# Talking through a binder for an ArsR/SmtB family transcription factor

The target is an ArsR/SmtB family transcription factor from Thiomicrorhabdus.

Target sequence: MSELQQSAQFFKALSEPVRLRILNLLLHSDAEICVCALIEALDIPQSVISRHLAYLRKAELVQARREGVWMHYSLHAQMPTMYRSVLAEFKRGSLSEPQLKADFDKIGCVLCVSA

Starting binder: VDIAEAILLNASAEAWDAFLDNNDDFDDDDDDEAYKRFDEMMEEEFKSVTSEDEYDEALRRFRRLFEDD

Structure prediction before any mutation:
Amino acid sequence: MSELQQSAQFFKALSEPVRLRILNLLLHSDAEICVCALIEALDIPQSVISRHLAYLRKAELVQARREGVWMHYSLHAQMPTMYRSVLAEFKRGSLSEPQLKADFDKIGCVLCVSA
Amino acid sequence: VDIAEAILLNASAEAWDAFLDNNDDFDDDDDDEAYKRFDEMMEEEFKSVTSEDEYDEALRRFRRLFEDD
């Protein structure tokens, strides 16, 4: 895949609100997020979330790690500098957007499940 | 959440990964019918899975659906 085609795929991956909501949560997390936590925080059907996660993985924006029957997602470890720069700008302003703020607050609750 | 529920929640993530790994030019712009059909195939393949071993087997079968015959 050429660099131009890679860039087009990257921007196409960012042009979907559900994928931006997923990336927002991953960008603000220091740790992997279980797919179950993403589904609960975003309140979107499982099949929709899973499709978008796979799209992000294929675009090399996220990586998946399987632990038994659990799937864990994190930002891809080896992103081009341009991707990281664009995502950093997205992250910098993202919590001023009401939906992204709500998602961020909700996953904090989900991950902080009292034991 | 028990293991059976965890399997159901995670199955479509890996099923979509398998699909996209074998369909490099899939365009997210959408064919709602294709998504519905994919979801139906995924649910049918994984609906009776209750263990990690059954999950691995179902995933291998599902991956083969997208390979050459």

The structures and outcomes here are computed, not measured, and real binding may differ.

## Along helix 1

The first step made three replacements in the binder's helix 1: L to I at position 8, A to F at position 13 and D to W at position 21. Predicted binding was unchanged, and the starting design remained the baseline. Neither version had a modelled placement firm enough to read contacts from, so the chemistry cannot be judged.

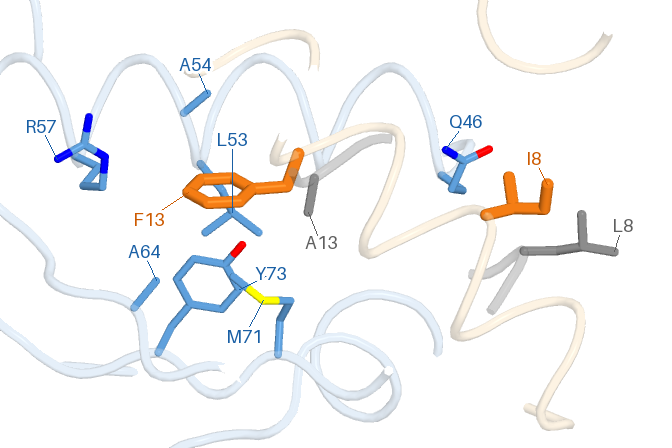
Close-up of A to F at position 13 and L to I at position 8, with old side chains gray, new ones orange and target residues, including R57, M71 and Y73, blue. The close-ups each come from a single predicted structure, whose polar contacts are dashed; the discussion ignores those that don't recur across predictions.

Helix 1 changed again in the next step: L to N at position 9, D to I at position 17 and L to Y at position 20. The modelled interface improved, and this design became the baseline. A readable pose now appeared. N9 lay against the target's I39, I17 against its R57, and Y20 against its R51, A54, Y55 and K58, with a backbone hydrogen bond to K58. A large aromatic side chain probably suits that mixed patch, though the three replacements were not separated.

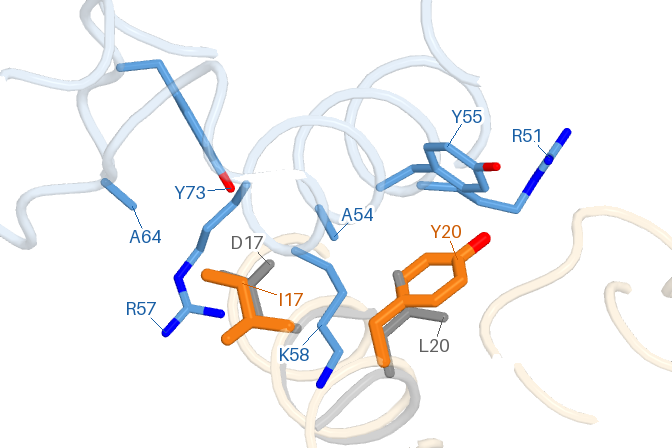
Close-up of L to Y at position 20 and D to I at position 17, with target residues including R51, Y55, R57 and K58.

## Helix 1, the first loop and helix 3

Step three combined A to I at position 6 and I to S at position 17, both in helix 1, with F to L at position 26 in the loop that follows. The variant was inferior by the score, and the baseline stayed. Before the change, A6 touched the target's W70, I17 its R57, and F26 its Q9, Y55, K58 and A59. None of these contacts could be read with confidence afterwards. Serine's smaller, more polar side chain may have cost packing at 17, but the blame cannot be divided.

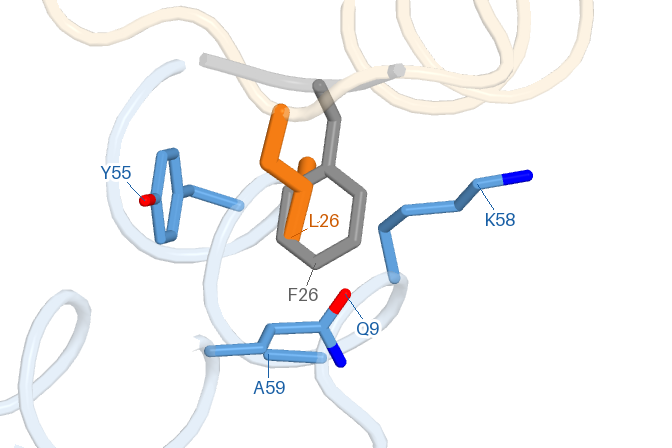
Close-up of F to L at position 26, with the target's Q9, Y55, K58 and A59.

The fourth step brought W to E at position 16 in helix 1, D to L at position 28 in the loop and Y to D at position 55 in helix 3. It underperformed in silico by a wide margin and was dropped. In the baseline, W16 hydrogen-bonded to the target's S47 and packed against S50 and R51. D28 formed salt bridges with the target's R19 and R51, and the binder's Y55 lay on the target's R66. The variant gave no dependable pose. Losing two aromatic side chains, and an acid with two arginine partners, is a plausible joint cause.

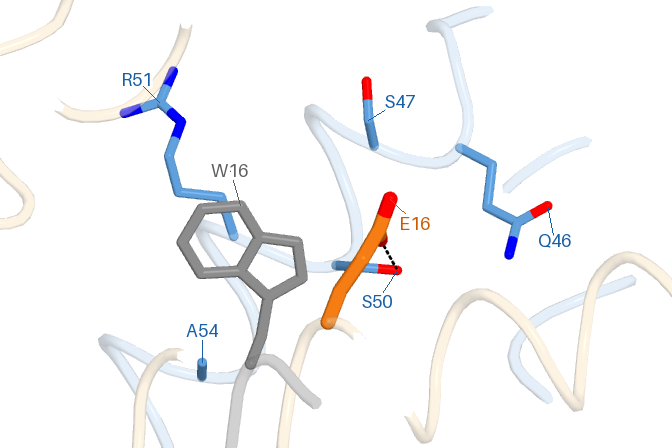
Close-up of W to E at position 16, with the target's Q46, S47, S50, R51 and A54.

Next came N to R at position 9 and S to G at position 12, in helix 1, plus F to V at position 38 in helix 2. Predicted binding held level, so the baseline was kept. R9 still touched the target's I39, added C36 and Q46, and formed a salt bridge with the target's E40. G12 lost the serine's hydrogen bond to Q46, while position 38 had no steady contact either way. In the loop, D24 gained a salt bridge with the target's K58 as F26 let go of Q9, Y55 and K58. These gains and losses may have cancelled out.

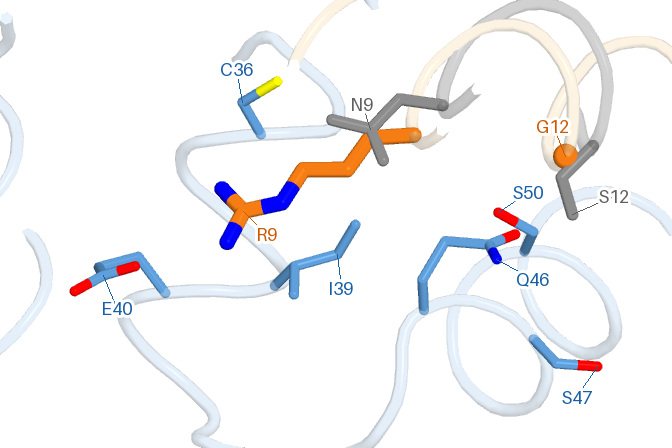
Close-up of N to R at position 9 and S to G at position 12, with the target's C36, I39, E40, Q46, S47 and S50.

## Helix 1 against the target's strands

Step six paired E to L at position 14 in helix 1 with D to E at position 32 in helix 2. This variant outperformed the baseline in silico and replaced it. L14 kept the glutamate's contact with the target's M71 and added R66. Position 32 had no steady contact before or after. A13 gained the target's V35, but V1 lost W70, I7 lost V69 and D28 lost its salt bridge with R51. A greasy leucine likely suits methionine better than a charged glutamate does, although the pair was never split.

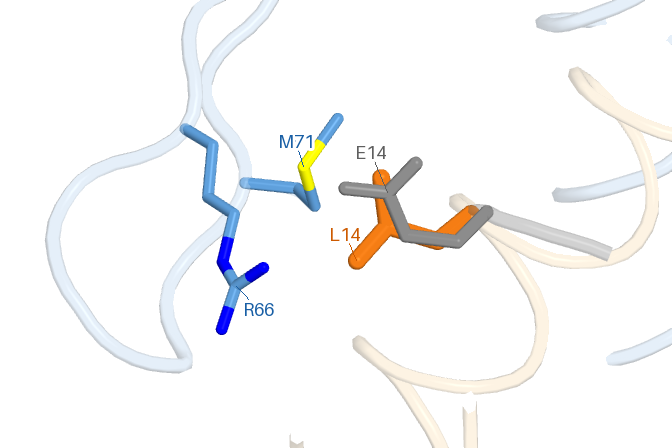
Close-up of E to L at position 14, with the target's R66 and M71.

Two helix 1 positions changed in the following step: N to L at position 10 and Y to R at position 20. The modelled interface deteriorated severely, and the baseline stood. N10 had packed against the target's V69, W70 and M71, with its side chain hydrogen-bonding to the backbone of M71. Y20 had held its patch around R51 and K58. No trustworthy pose remained. Leucine cannot make that hydrogen bond, and arginine brings positive charge towards a basic patch, so either change could have hurt.

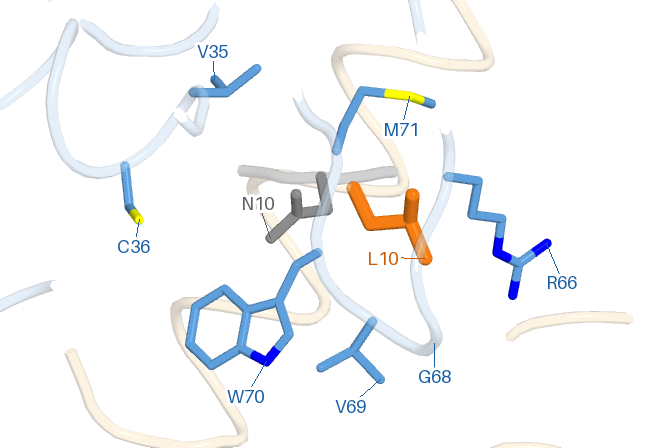
Close-up of N to L at position 10, with target residues including V69, W70 and M71.

## Around the target's R51

Step eight made W to Y at position 16 in helix 1, D to E at position 25 in the loop and Y to F at position 55 in helix 3. Predicted binding was improved, giving a new baseline. Y16 kept the target's S50 and R51, F55 kept R66 and V69, and position 25 stayed without steady contact. S12 gained a hydrogen bond to the target's S50, and the backbones of A13 and N23 gained theirs to S50 and K58. Y20 lost R51. Both contacting positions stayed aromatic, which may be why their packing survived.

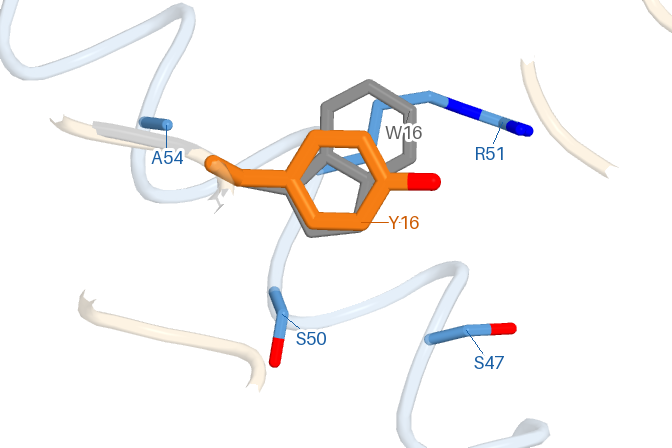
Close-up of W to Y at position 16, with the target's S47, S50, R51 and A54.

Then L to D at position 14 and Y to L at position 20, both in helix 1, were joined by Y to D at position 35 in helix 2. The result was far inferior by the score, and the baseline was retained. L14 had rested on the target's R66 and M71, Y20 on A54, Y55 and K58, and Y35 on R51. The variant's own contacts could not be read. A charged aspartate is a poor match for M71, and two aromatic rings were lost as well.

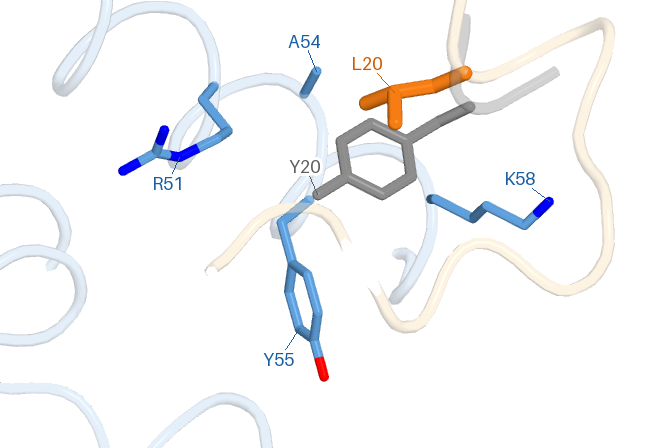
Close-up of Y to L at position 20, the variant laid onto the earlier design's pose, with the target's R51, A54, Y55 and K58.

Step ten put I to M at position 3 and N to L at position 9, in helix 1, alongside Y to F at position 35 in helix 2. It underperformed in silico, leaving the baseline in place. M3 only grazed the target's V69 and W70, whereas I3 had packed against W70. L9 kept C36 and I39 and added Q46, F35 held on to R51, and N10 gained M71. With most contacts kept or extended, the pose explains little of the loss.

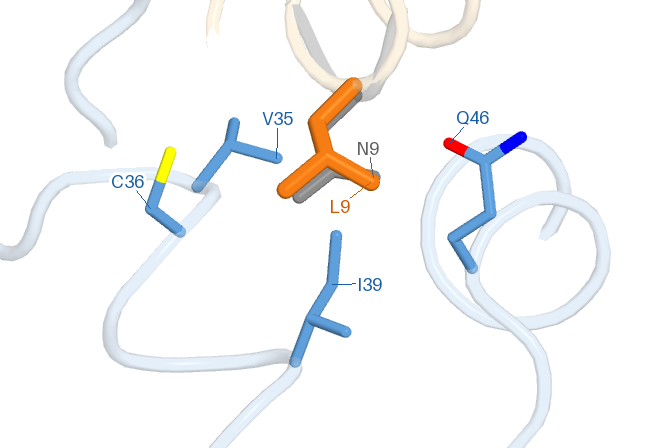
Close-up of N to L at position 9, with the target's V35, C36, I39 and Q46.

## The loop, helix 2 and helix 3

Step eleven changed F to Y at position 26 in the loop, and E to Y at position 52 and L to Q at position 59 in helix 3. Predicted binding was reduced, so the baseline carried on. Y26 lost the phenylalanine's contacts with the target's Q9, Y55, K58 and A59. Y52 kept V69 but not G68, and Q59 lost a marginal touch on R66. The acidic loop swapped partners: D27 gained hydrogen bonds to K12 and Y55, D29 gained a salt bridge with R19, and D28 lost R19 and Y55. These mixed shifts do not settle the cause.

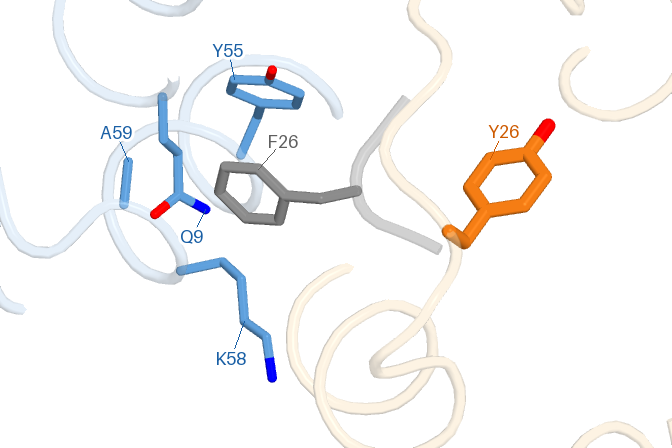
Close-up of F to Y at position 26, with the target's Q9, Y55, K58 and A59.

The twelfth step combined D to S at position 21 in helix 1, Y to T at position 35 in helix 2 and D to S at position 56 in helix 3. The modelled interface deteriorated sharply, and the variant was set aside. D21 had formed a salt bridge with the target's R57, and S21 only brushed it. D56's salt bridge with R66 became a hydrogen bond, and T35 scarcely met R51. Y20 also lost K58, and E32 lost a salt bridge with R51. Serine carries no charge to pair with arginine, a likely part of the loss.

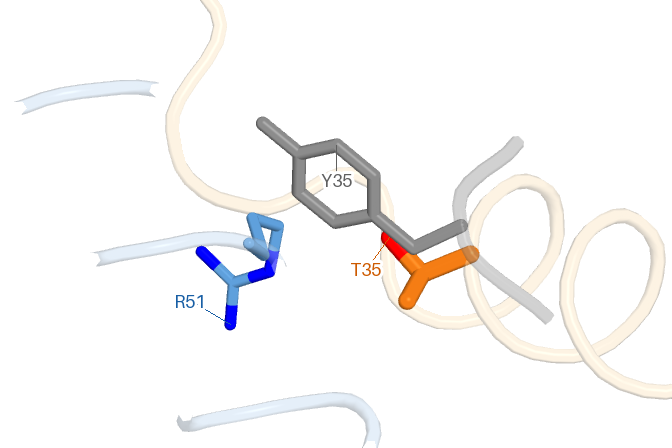
Close-up of Y to T at position 35, with the target's R51.

## From the N-terminus to the first loop

Step thirteen made V to Q at position 1, A to I at position 6 in helix 1 and D to P at position 24 in the loop. The variant was superior by the score and became the baseline. I6 kept the target's W70 and added C36, Q1 had no steady contact, and P24 only skimmed K58. F26 and D27 gained backbone hydrogen bonds to K58 and K12, while Y20 and N23 lost theirs to K58 and I3 lost W70. Isoleucine's larger greasy surface may have helped, though the same replacement had been part of the losing third step.

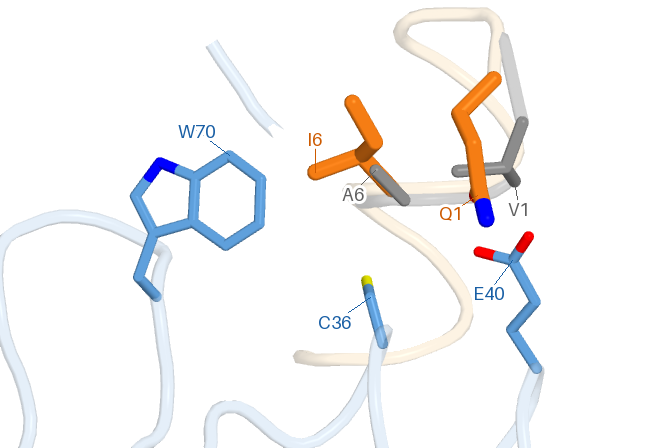
Close-up of A to I at position 6 and V to Q at position 1, with the target's C36, E40 and W70.

A to R at position 13 and L to F at position 14, in helix 1, then came with F to A at position 26 in the loop. Predicted binding was greatly reduced, and the baseline remained. A13 had touched the target's V35 and M71, with a backbone hydrogen bond to S50. L14 had covered R66 and M71, and F26 had a backbone hydrogen bond to K58. No reliable pose was left. A long, charged arginine probably fits badly where a small alanine sat, but the other two changes could share the blame.

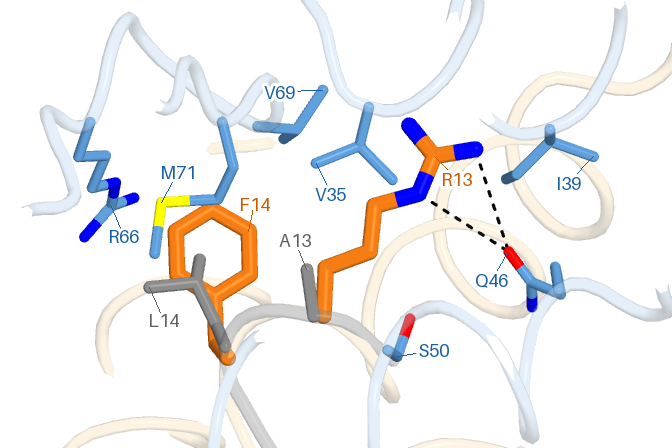
Close-up of A to R at position 13 and L to F at position 14, with target residues including V35, S50, R66 and M71.

Step fifteen tried N to L at position 9 together with Y to M at position 20, both in helix 1. The pair was inferior by the score, and the baseline held. L9 again kept C36 and I39 and added Q46, and M20 touched the same A54, Y55 and K58 as the tyrosine. I7 gained V69 and D28 gained a salt bridge with R19, though it also sat near the target's like-charged E16. D27 lost K12 and Y55. Methionine lacks an aromatic ring, which may matter, but the contacts alone do not show it.

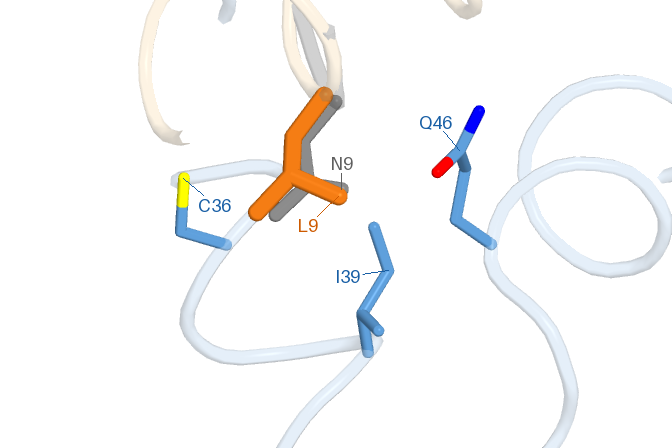
Close-up of N to L at position 9, with the target's C36, I39 and Q46.

Step sixteen replaced F with K at position 26 in the loop, M with I at position 42 in helix 2 and D with Q at position 69 near the C-terminus. The modelled interface improved, and the baseline moved to this design. K26 lost the backbone hydrogen bond to the target's K58 and barely reached it, I42 lost a faint touch on Q46, and Q69 met nothing steadily. Elsewhere, D28 gained a salt bridge with R19 and contact with Y55, and D39 gained S47. A13 lost V35, and D27 lost Y55 and its backbone hydrogen bond to K12. The replaced side chains themselves do not account for the gain.

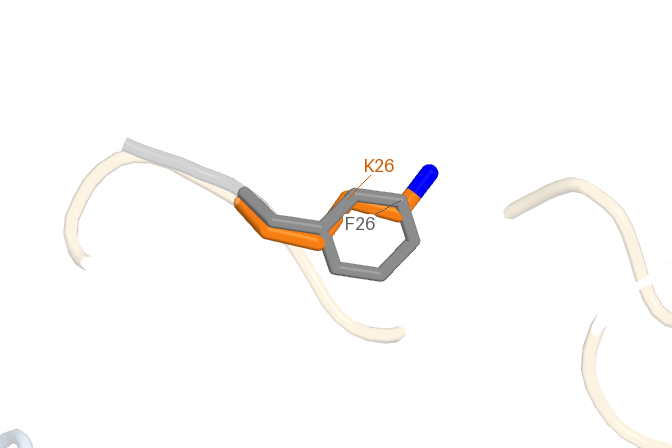
Close-up of F to K at position 26, with no target residue close enough to be drawn.

## The middle of helix 1 and its neighbors

In step seventeen, S to G at position 12 in helix 1 returned with F to V at position 38 in helix 2. Predicted binding did not move, and the baseline was kept. G12 lost the hydrogen bonds to the target's Q46 and S50, and position 38 again made no steady contact. A13 regained V35, and P24 and D27 gained backbone hydrogen bonds to K58 and K12, while D28 lost R19 and Y55. Those shifts may have balanced the loss at 12.

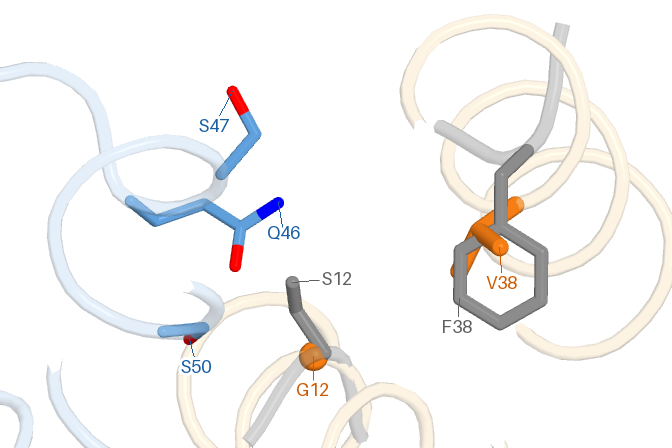
Close-up of S to G at position 12 and F to V at position 38, with the target's Q46, S47 and S50.

Step eighteen made L to V at position 14 and Y to F at position 20, in helix 1, with L to F at position 59 in helix 3. The score showed no real difference, so the baseline stayed. V14 kept M71 but lost R66. F20 kept A54, Y55 and K58 and added R51, while F59 lost a marginal touch on R66. A13 gained V35, and S12 lost S50. Phenylalanine retains the aromatic ring, which may be why position 20 tolerated it.

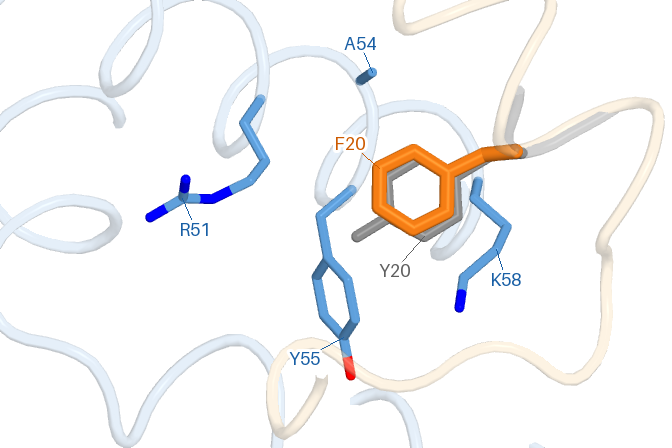
Close-up of Y to F at position 20, with the target's R51, A54, Y55 and K58.

The overall best was therefore the design from step sixteen, predicted to be far better than the start.

Best design: QDIAEIILNNASALAYIAFYDNNPEKDDDDDEEAYKRFDEMIEEEFKSVTSEDEFDEALRRFRRLFEDQ

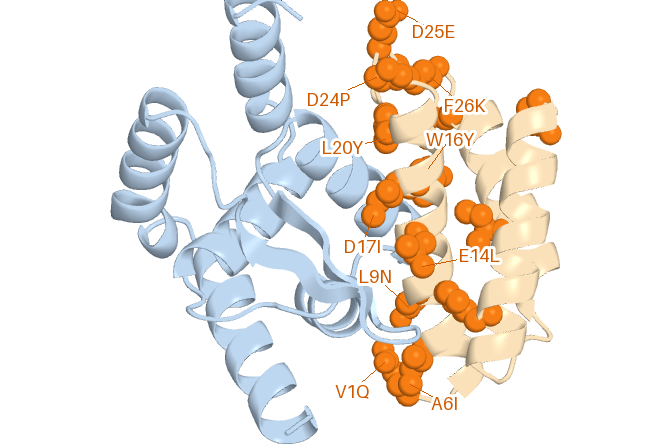
The whole final complex, with the target pale blue, the binder pale orange and side chains that differ from the start shown as orange spheres.

## What this target wants from a binder

The predictions favor a helix 1 that carries most of the interface. At position 20 they favor an aromatic side chain: tyrosine served well and phenylalanine was tolerated, while arginine, leucine and methionine all appeared in losing combinations. Position 14 favors a medium-sized greasy residue over the target's M71. Leucine did well and valine held level, whereas aspartate and phenylalanine came with large losses. N10 is worth keeping for its hydrogen bond to the backbone of M71, and A13 for its small size, though neither was tested alone. Leucine at position 9 lost twice, in company both times, despite touching more of the target.

Around the target's arginines, the predictions favor aromatic residues at 16, 35 and 55 and acids at 21, 28 and 56. Replacing these with side chains lacking the ring or the charge always accompanied a large loss, but never in isolation. Glycine at 12 and valine at 38 looked neutral together. Position 26 remains open: leucine, tyrosine and alanine lost and lysine won, all alongside other changes. The things to avoid, on this evidence, are positive charge facing the basic patch near K58, negative charge over M71, and the loss of acids that pair with arginines.